A tryptophan one residue from the end of the chain was the landmark of this site on the ubiquitin-like protein ATG12 from rice (Oryza sativa subsp. japonica). The binder, an antibody Fv, held it between its heavy and light domains.

Target: MAAVAAEQKKVVVHFRSTGNAPQLKQSKFKIGGNEKFLKIIDFLRRQIHQDTVFLYVNSAFSPNPDELIIDLYNNFGIDGQLVVNYASSMAWG

Starting design: VH: QVQLVQSGAEVKKPGASVKVSCKASGYTLNLAILHWVRQAPGQGLEWMGRIIHQDGLTKYAPRLQDRVTMTRDTSTSTVYMELSSLRSEDTAVYYCARFQVLINRVYWGQGTTVTVSS VL: DVVMTQSPLSLPVTLGQPASISCKSSQSLLDSNGNTLLHWFQQRPGQSPRRLIYKVSNRASGVPDRFSGSGSGTDFTLKISRVEAEDVGVYYCMQSLQSPDTFGQGTRLEIK

In silico complex, binder last:
Amino acid sequence: MAAVAAEQKKVVVHFRSTGNAPQLKQSKFKIGGNEKFLKIIDFLRRQIHQDTVFLYVNSAFSPNPDELIIDLYNNFGIDGQLVVNYASSMAWG
Amino acid sequence: QVQLVQSGAEVKKPGASVKVSCKASGYTLNLAILHWVRQAPGQGLEWMGRIIHQDGLTKYAPRLQDRVTMTRDTSTSTVYMELSSLRSEDTAVYYCARFQVLINRVYWGQGTTVTVSS
Amino acid sequence: DVVMTQSPLSLPVTLGQPASISCKSSQSLLDSNGNTLLHWFQQRPGQSPRRLIYKVSNRASGVPDRFSGSGSGTDFTLKISRVEAEDVGVYYCMQSLQSPDTFGQGTRLEIK
Repeated sequence: MAAVAAEQKKVVVHFRSTGNAPQLKQSKFKIGGNEKFLKIIDFLRRQIHQDTVFLYVNSAFSPNPDELIIDLYNNFGIDGQLVVNYASSMAWG
Repeated sequence: QVQLVQSGAEVKKPGASVKVSCKASGYTLNLAILHWVRQAPGQGLEWMGRIIHQDGLTKYAPRLQDRVTMTRDTSTSTVYMELSSLRSEDTAVYYCARFQVLINRVYWGQGTTVTVSS
Repeated sequence: DVVMTQSPLSLPVTLGQPASISCKSSQSLLDSNGNTLLHWFQQRPGQSPRRLIYKVSNRASGVPDRFSGSGSGTDFTLKISRVEAEDVGVYYCMQSLQSPDTFGQGTRLEIK
């Protein structure tokens, strides 16, 4: 079977600030579908320079850090995007 | 209502280790920070560290960093604190505190008494 | 470590009278985002601690409005406008700006 260069599936992830979380200058990113959710947790922590950033889908679902982005998109994607909410908080409120 | 239940009291000899569990019961959300705070008899509160429940990221008090390990099991909503190389000054009540991020509430376990005696 | 110093350490109060507890930090608790990371906790006799006030002046859920917090920089105050019997216990201030989080020594509030 000849090897064919596989097109890497990309998912448009729309980061949505909730509560007091800092707004991103750019809120939409194309993320490789084979990346783990942990990668976008780490990405967002670096973007806002804070460890206490919490990422969730829909009202309060916290994906397992090992979940693949493409699987999250297939389960929760809307209008060609995976919407990921993020909250920022201090460690005690 | 979230309720935190900690493992039972422990009596240890110097040099041993102890592992205290803290299980959330009732409906919980995994967007939480769990702190461990201890209180020696007749003394004030000492922060030991915290673990971010979502991905297990830890931060420890520097004076305990070489002896403390915090872990979590998301499938059981349980956090563990292990303290090694126990000394008599580690005798204390150990509390877990769970900060539920989205509702801005802090819940406390009932405390676990650890007694270190020769 | 940031040192948190409370005064008084013992506070006998008559029921219905106000109480005031001071907390001083060894450095400013203001972070780069404008938050002041000073919190107050209550520990009733034989009970686990509970959060009373977070970020200087925000009452935690279920905390009566007779509790209030104020202050800035390094000087902070917890006030109880009218002390009730259920307020007996030890009160701790705590900072979370710099690791490790550190508590004051505690103020024991007693009814006299």

Every structure and every change in binding here was computed, not measured. Numbering runs sequentially along each chain; binder residues are marked heavy or light, and unmarked ones are the target's.

At the start, both chains surrounded W92 and its neighbours in the target's tail. The heavy loops also covered the strand bearing F54 and Y56 and formed salt bridges with D51 and R45.

Given heavy A97I, the binder was predicted to bind about as well as the starting design, which remained the incumbent. Alanine and isoleucine both lay against W92 from the base of CDR-H3, but heavy W108 lost its contact with that ring, so the extra bulk may only have traded one contact for another.

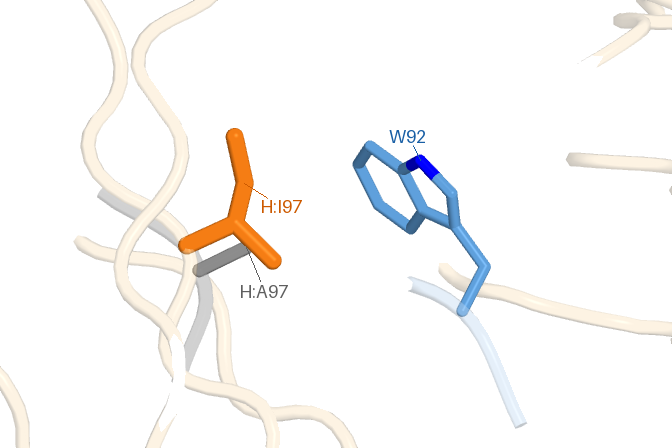
Heavy A97I beside W92, with the old side chain gray, the new one orange and target residues blue. Dashes in these pictures mark polar contacts in a single prediction; the text goes by what most predictions agree on, which may be fewer bonds.

Predicted binding under heavy A32K was impaired. Either side chain at this CDR-H1 position only grazed F54, but heavy L31 and heavy L102 came off Y56, and heavy Q54 lost its hydrogen bond to S62. The long lysine probably disturbed the surrounding loops.

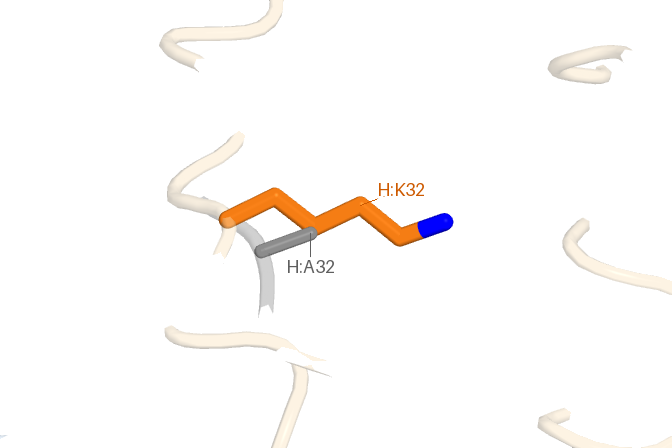
Heavy A32K, with no target residue near enough to draw.

Heavy I33E left the modelled binder holding the target less tightly. The CDR-H1 isoleucine had rested on T52, F54 and A91; glutamate gave up T52 and hydrogen-bonded to S89. Heavy H35 meanwhile lost its hold on A91, and heavy R50 its salt bridge with D51, suggesting that a charge fitted poorly in this largely nonpolar spot.

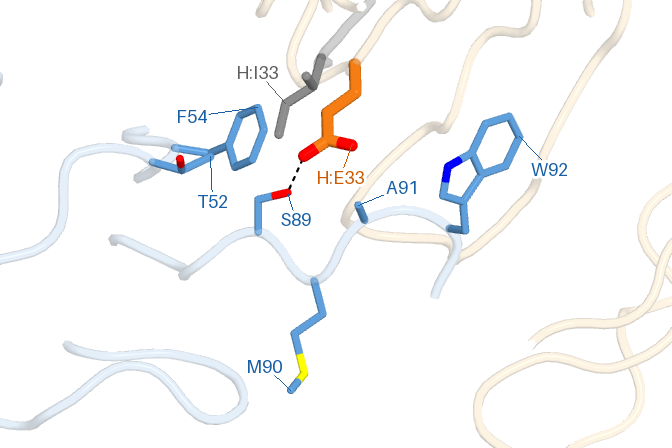
Heavy I33E among T52, F54, S89 and A91.

With heavy I33L swapped in, the design came out a stronger predicted binder and became the incumbent. Leucine kept F54 and A91 but left T52, while heavy I52 slipped off D51 and heavy F99 off W92. Those losses do not explain the gain.

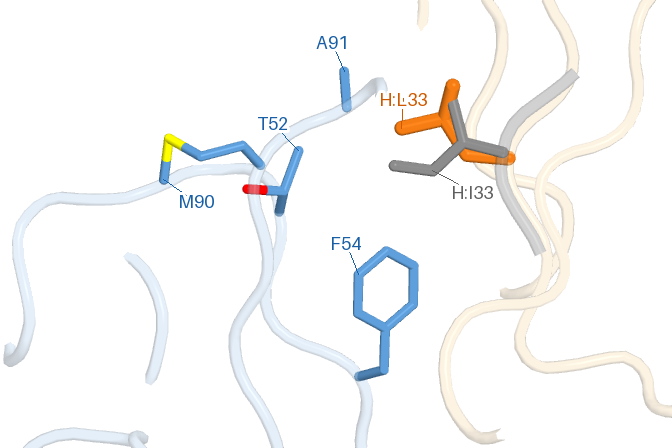
Heavy I33L with T52, F54, M90 and A91.

The computed outcome for heavy L34N, set against the new incumbent, was a wash, and the edit was dropped. Neither residue at this CDR-H1 position touched the target consistently, which may be why the change mattered little despite some shifts in packing elsewhere.

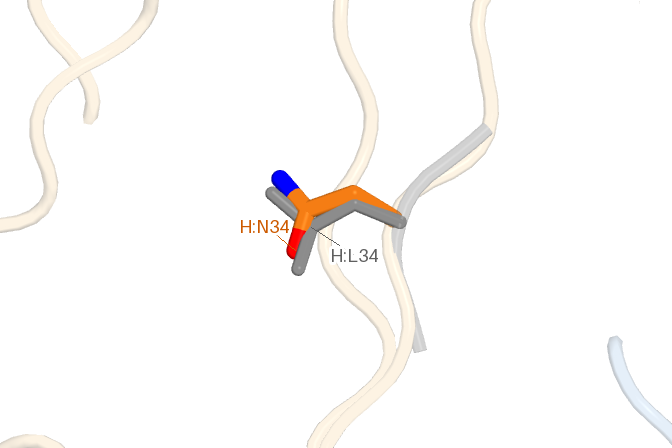
Heavy L34N, with no target residue within drawing range.

With heavy H35F, the binder was expected to bind worse. Phenylalanine preserved this CDR-H1 position's packing against A91 and W92, but could not replace the histidine's hydrogen bond to the A91 backbone. A new bond from light K55 to the G93 backbone apparently did not compensate.

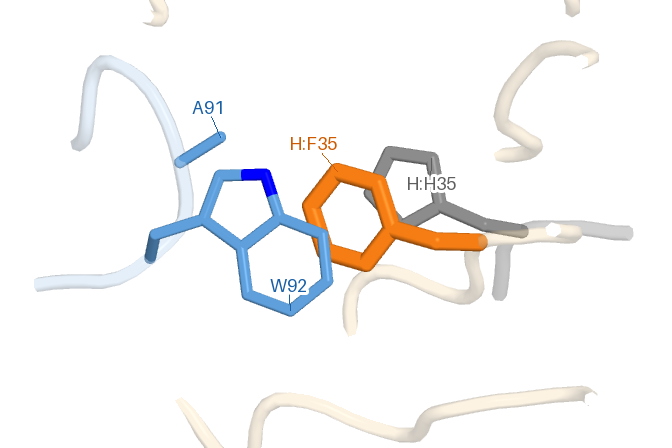
Heavy H35F next to A91 and W92.

Modelled binding under heavy D55E was severely impaired. The CDR-H2 aspartate had nestled against L38 and P65 and paired with R45, despite the like charge of D42 nearby. Glutamate kept the salt bridge but moved onto I41, and heavy Q54 lost both I41 and its bond to the L55 backbone. One extra methylene seemed more than this spot could accommodate.

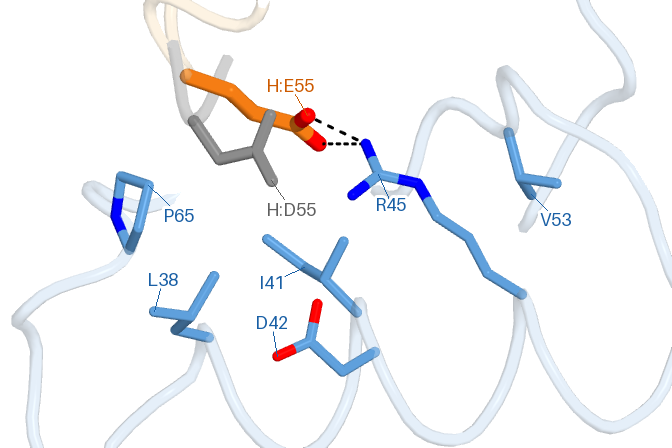
Heavy D55E among L38, I41, D42, R45 and P65.

Heavy L57E was predicted to leave the binder gripping far less tightly. The leucine, also in CDR-H2, had lain across R45 and D51. Glutamate exchanged that packing for a salt bridge with R45, while heavy I52 lost F54 and heavy D55 lost L38. Even with heavy K59 now pairing with D51, ion pairs appeared a poor substitute for the nonpolar cover.

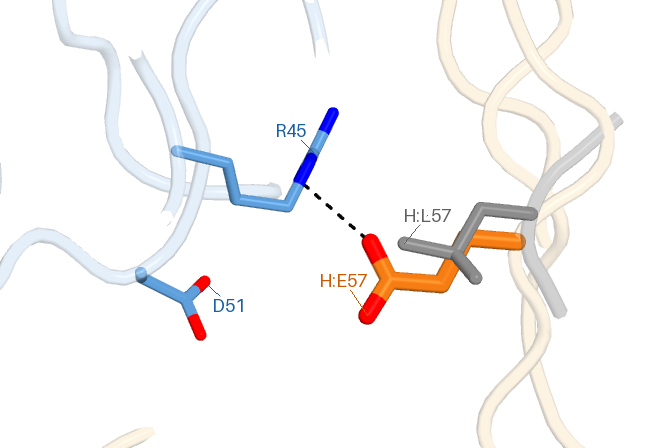
Heavy L57E with R45 and D51.

Once light K55D was swapped in, the design ended up much like the incumbent in predicted binding and was not kept. The CDR-L2 lysine had leaned on the terminal G93, whereas aspartate only brushed M90 and G93. Heavy V37, heavy F99 and heavy V106 gained contact with W92, to no net benefit.

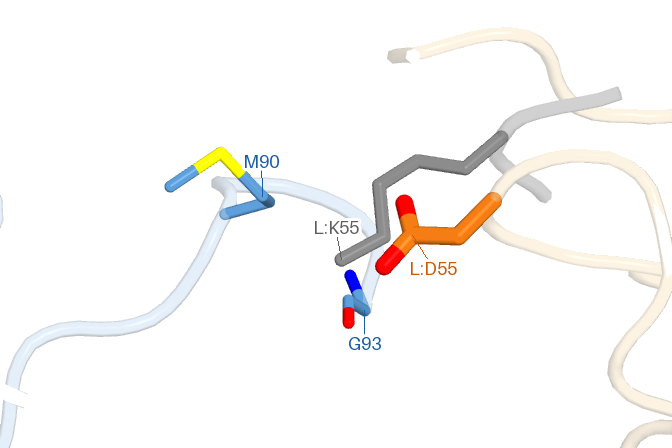
Light K55D near M90 and G93.

For light H39L, the predicted result against the incumbent was a slight gain, and the edit was carried forward. Both residues met W92 from CDR-L1, and heavy V37, heavy F99 and heavy V106 again closed on the ring. Since the previous design had gained those contacts without benefit, the likelier cause was a less polar lining for the tryptophan's pocket.

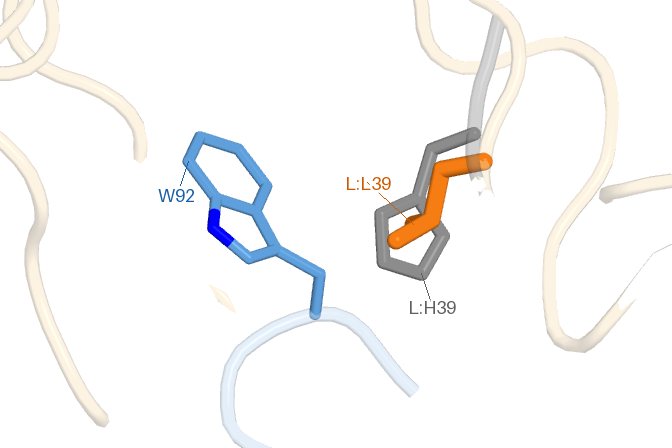
Light H39L against W92.

Given heavy F99I, the binder was expected to bind better, and this design took over as incumbent. The CDR-H3 phenylalanine had spread across S89, A91, W92 and G93, while isoleucine touched W92 alone. Heavy V101 picked up S89, heavy N104 reached G93 and heavy I52 regained D51, so the smaller side chain may have let the loops settle around the target.

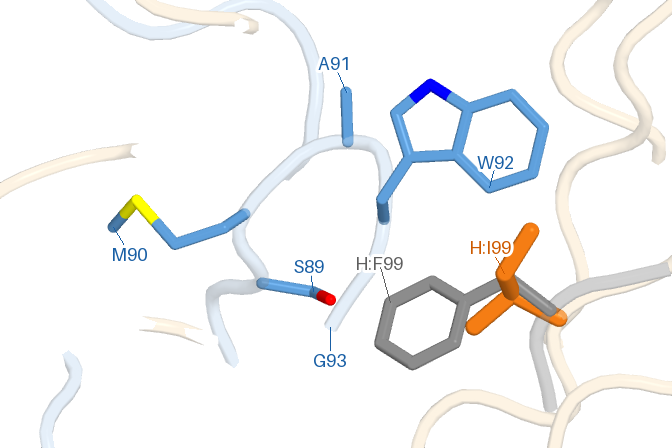
Heavy F99I beside the target's tail, S89 to G93.

Computed binding under heavy L102Y was greatly weakened. The CDR-H3 leucine had sat against Y56. With tyrosine, the complex could not be placed reliably, so there were no trustworthy contacts to explain the loss; crowding by the larger ring is only a guess.

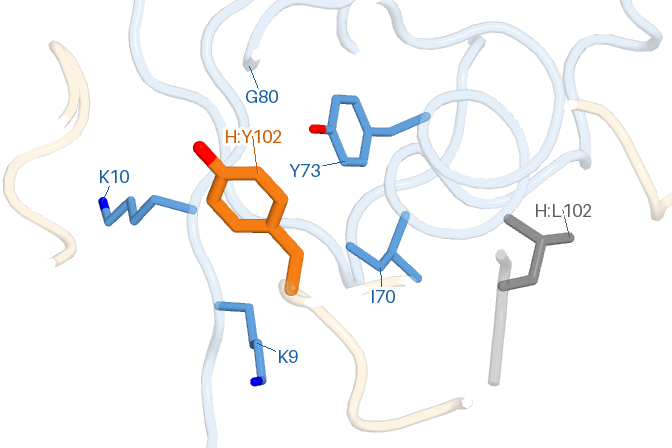
Heavy L102Y, with the old binder laid onto the new pose and K9, K10, I70, Y73 and G80 drawn.

Heavy L33I, a return to the starting residue, left the modelled binder holding about as tightly, so leucine stayed. Isoleucine recovered T52 alongside F54 and A91, and heavy H35 gained a hydrogen bond to W92. Leucine's earlier advantage thus seemed to depend on its surroundings, which had since changed.

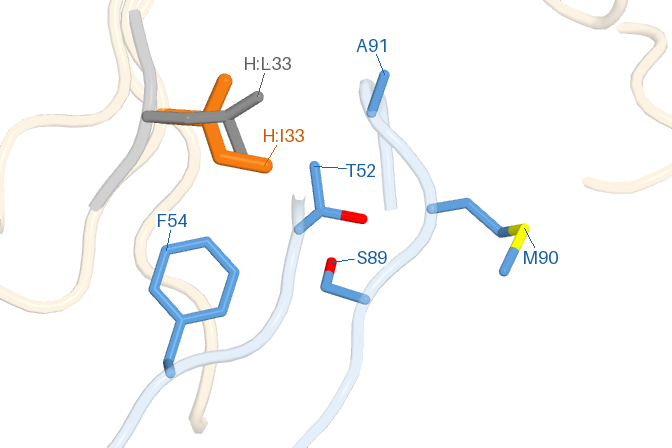
Heavy L33I among T52, F54, S89, M90 and A91.

Swapping in heavy Q54Y made for a far weaker predicted binder. The CDR-H2 glutamine had touched I41 and hydrogen-bonded to S62 and the L55 backbone. Tyrosine packed against F37, I41 and S62 and bonded to the backbones of L55 and P63. The S62 hydrogen bond went, as did the contact of heavy D55 with P65, but the contacts hardly account for so large a drop.

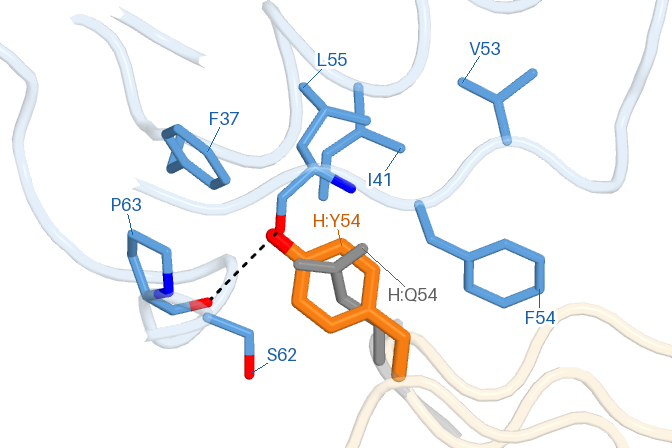
Heavy Q54Y with F37, I41, L55, S62 and P63.

The outcome computed for heavy H35M, relative to the incumbent, was a large loss. Like phenylalanine before it, methionine kept the packing on A91 and W92 and forfeited the hydrogen bond to the A91 backbone. That shared loss pointed to the bond as the histidine's likely contribution.

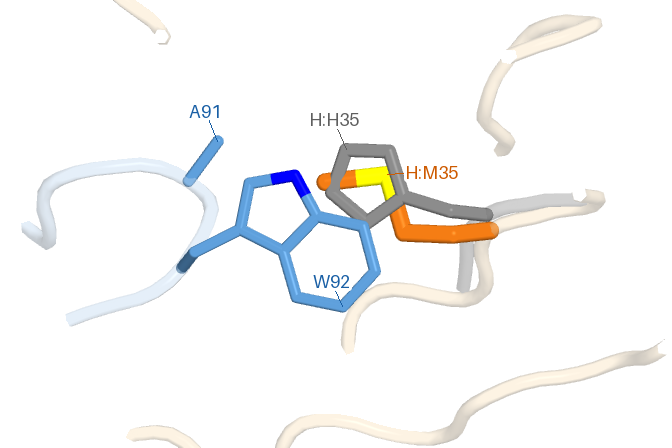
Heavy H35M beside A91 and W92.

When heavy D55E was tried again, on the updated incumbent, the binder was predicted to bind far worse. This time glutamate retained L38, P65 and the R45 salt bridge, while heavy L31 lost S62, heavy L33 lost F54 and heavy I52 lost D51. In both designs the longer side chain seemed to unsettle other parts of the interface.

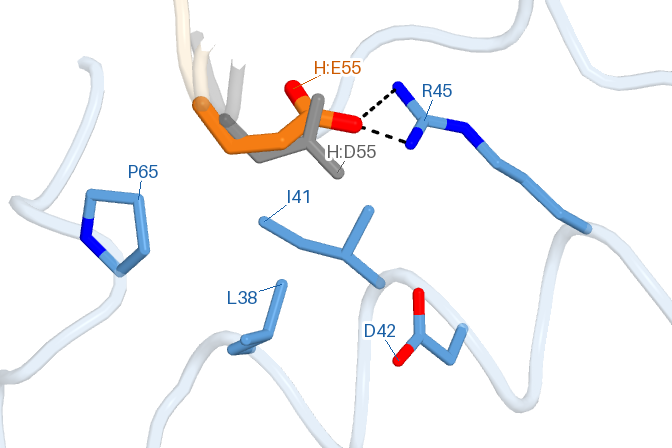
Heavy D55E with L38, I41, D42, R45 and P65.

Predicted binding under heavy A32M fell sharply. The alanine had scarcely reached F54, and methionine gave no dependable model of the complex. Taken with the lysine result, this suggested that the loop had little room here for a long side chain, charged or not.

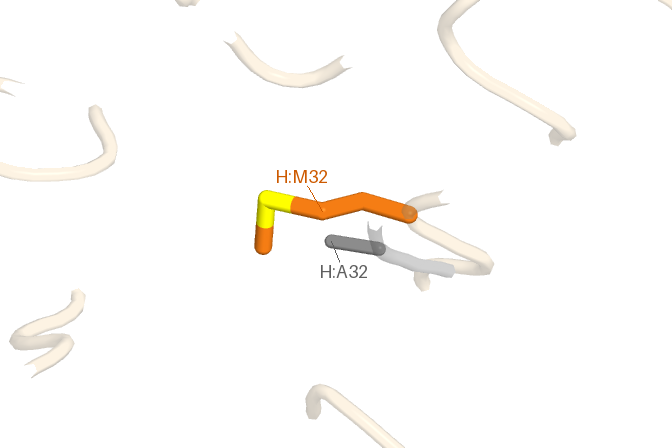
Heavy A32M, with the old binder laid onto the new pose and no target residue close enough to show.

Heavy L57Y was expected to leave the binder attached less tightly. Tyrosine still covered R45 and D51 and added a hydrogen bond to D51, but heavy R50 lost its salt bridge there, and heavy I52 came off D51 and T52. As with glutamate, a new polar interaction appeared to come at the neighbours' expense.

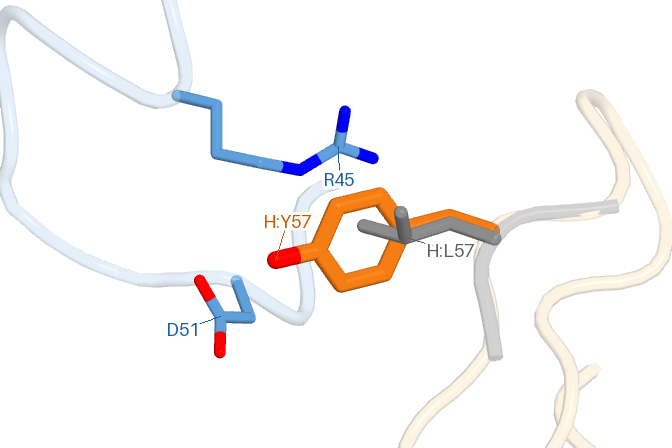
Heavy L57Y next to R45 and D51.

The best design overall carried heavy I33L + heavy F99I + light H39L. Its interface was modelled with confidence, and it was predicted to bind far better than the start.

Final design: VH: QVQLVQSGAEVKKPGASVKVSCKASGYTLNLALLHWVRQAPGQGLEWMGRIIHQDGLTKYAPRLQDRVTMTRDTSTSTVYMELSSLRSEDTAVYYCARIQVLINRVYWGQGTTVTVSS VL: DVVMTQSPLSLPVTLGQPASISCKSSQSLLDSNGNTLLLWFQQRPGQSPRRLIYKVSNRASGVPDRFSGSGSGTDFTLKISRVEAEDVGVYYCMQSLQSPDTFGQGTRLEIK

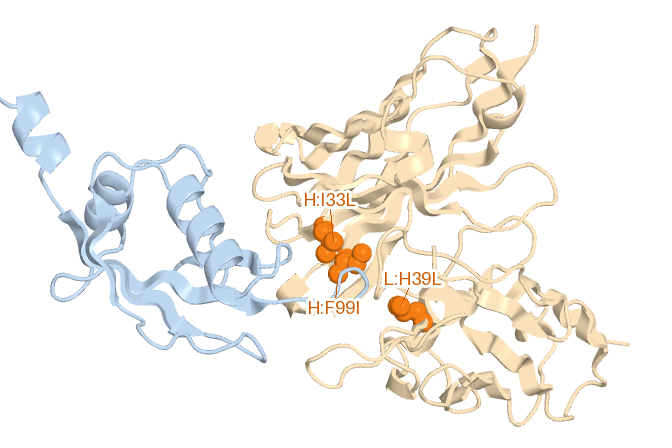
The whole final complex, with the target pale blue, the binder pale orange and the side chains that differ from the start as orange spheres.

The predictions favored a mostly nonpolar pocket for W92, lined with aliphatic side chains at heavy 99 and light 39, with heavy H35 kept for its hydrogen bond to the A91 backbone. Over F54 and A91, they preferred leucine or isoleucine at heavy 33 to an acid, along with a small residue at heavy 32 and leucine at heavy 102 against Y56.

In CDR-H2 they favored the original arrangement: glutamine at heavy 54 bonding to L55 and S62, the short aspartate at heavy 55 pairing with R45, and leucine at heavy 57 covering R45 and D51. They argued against longer or bulkier side chains at heavy 32, 54, 55 and 102, against purely nonpolar replacements at heavy 35, and against adding a salt bridge or hydrogen bond where it displaced existing contacts.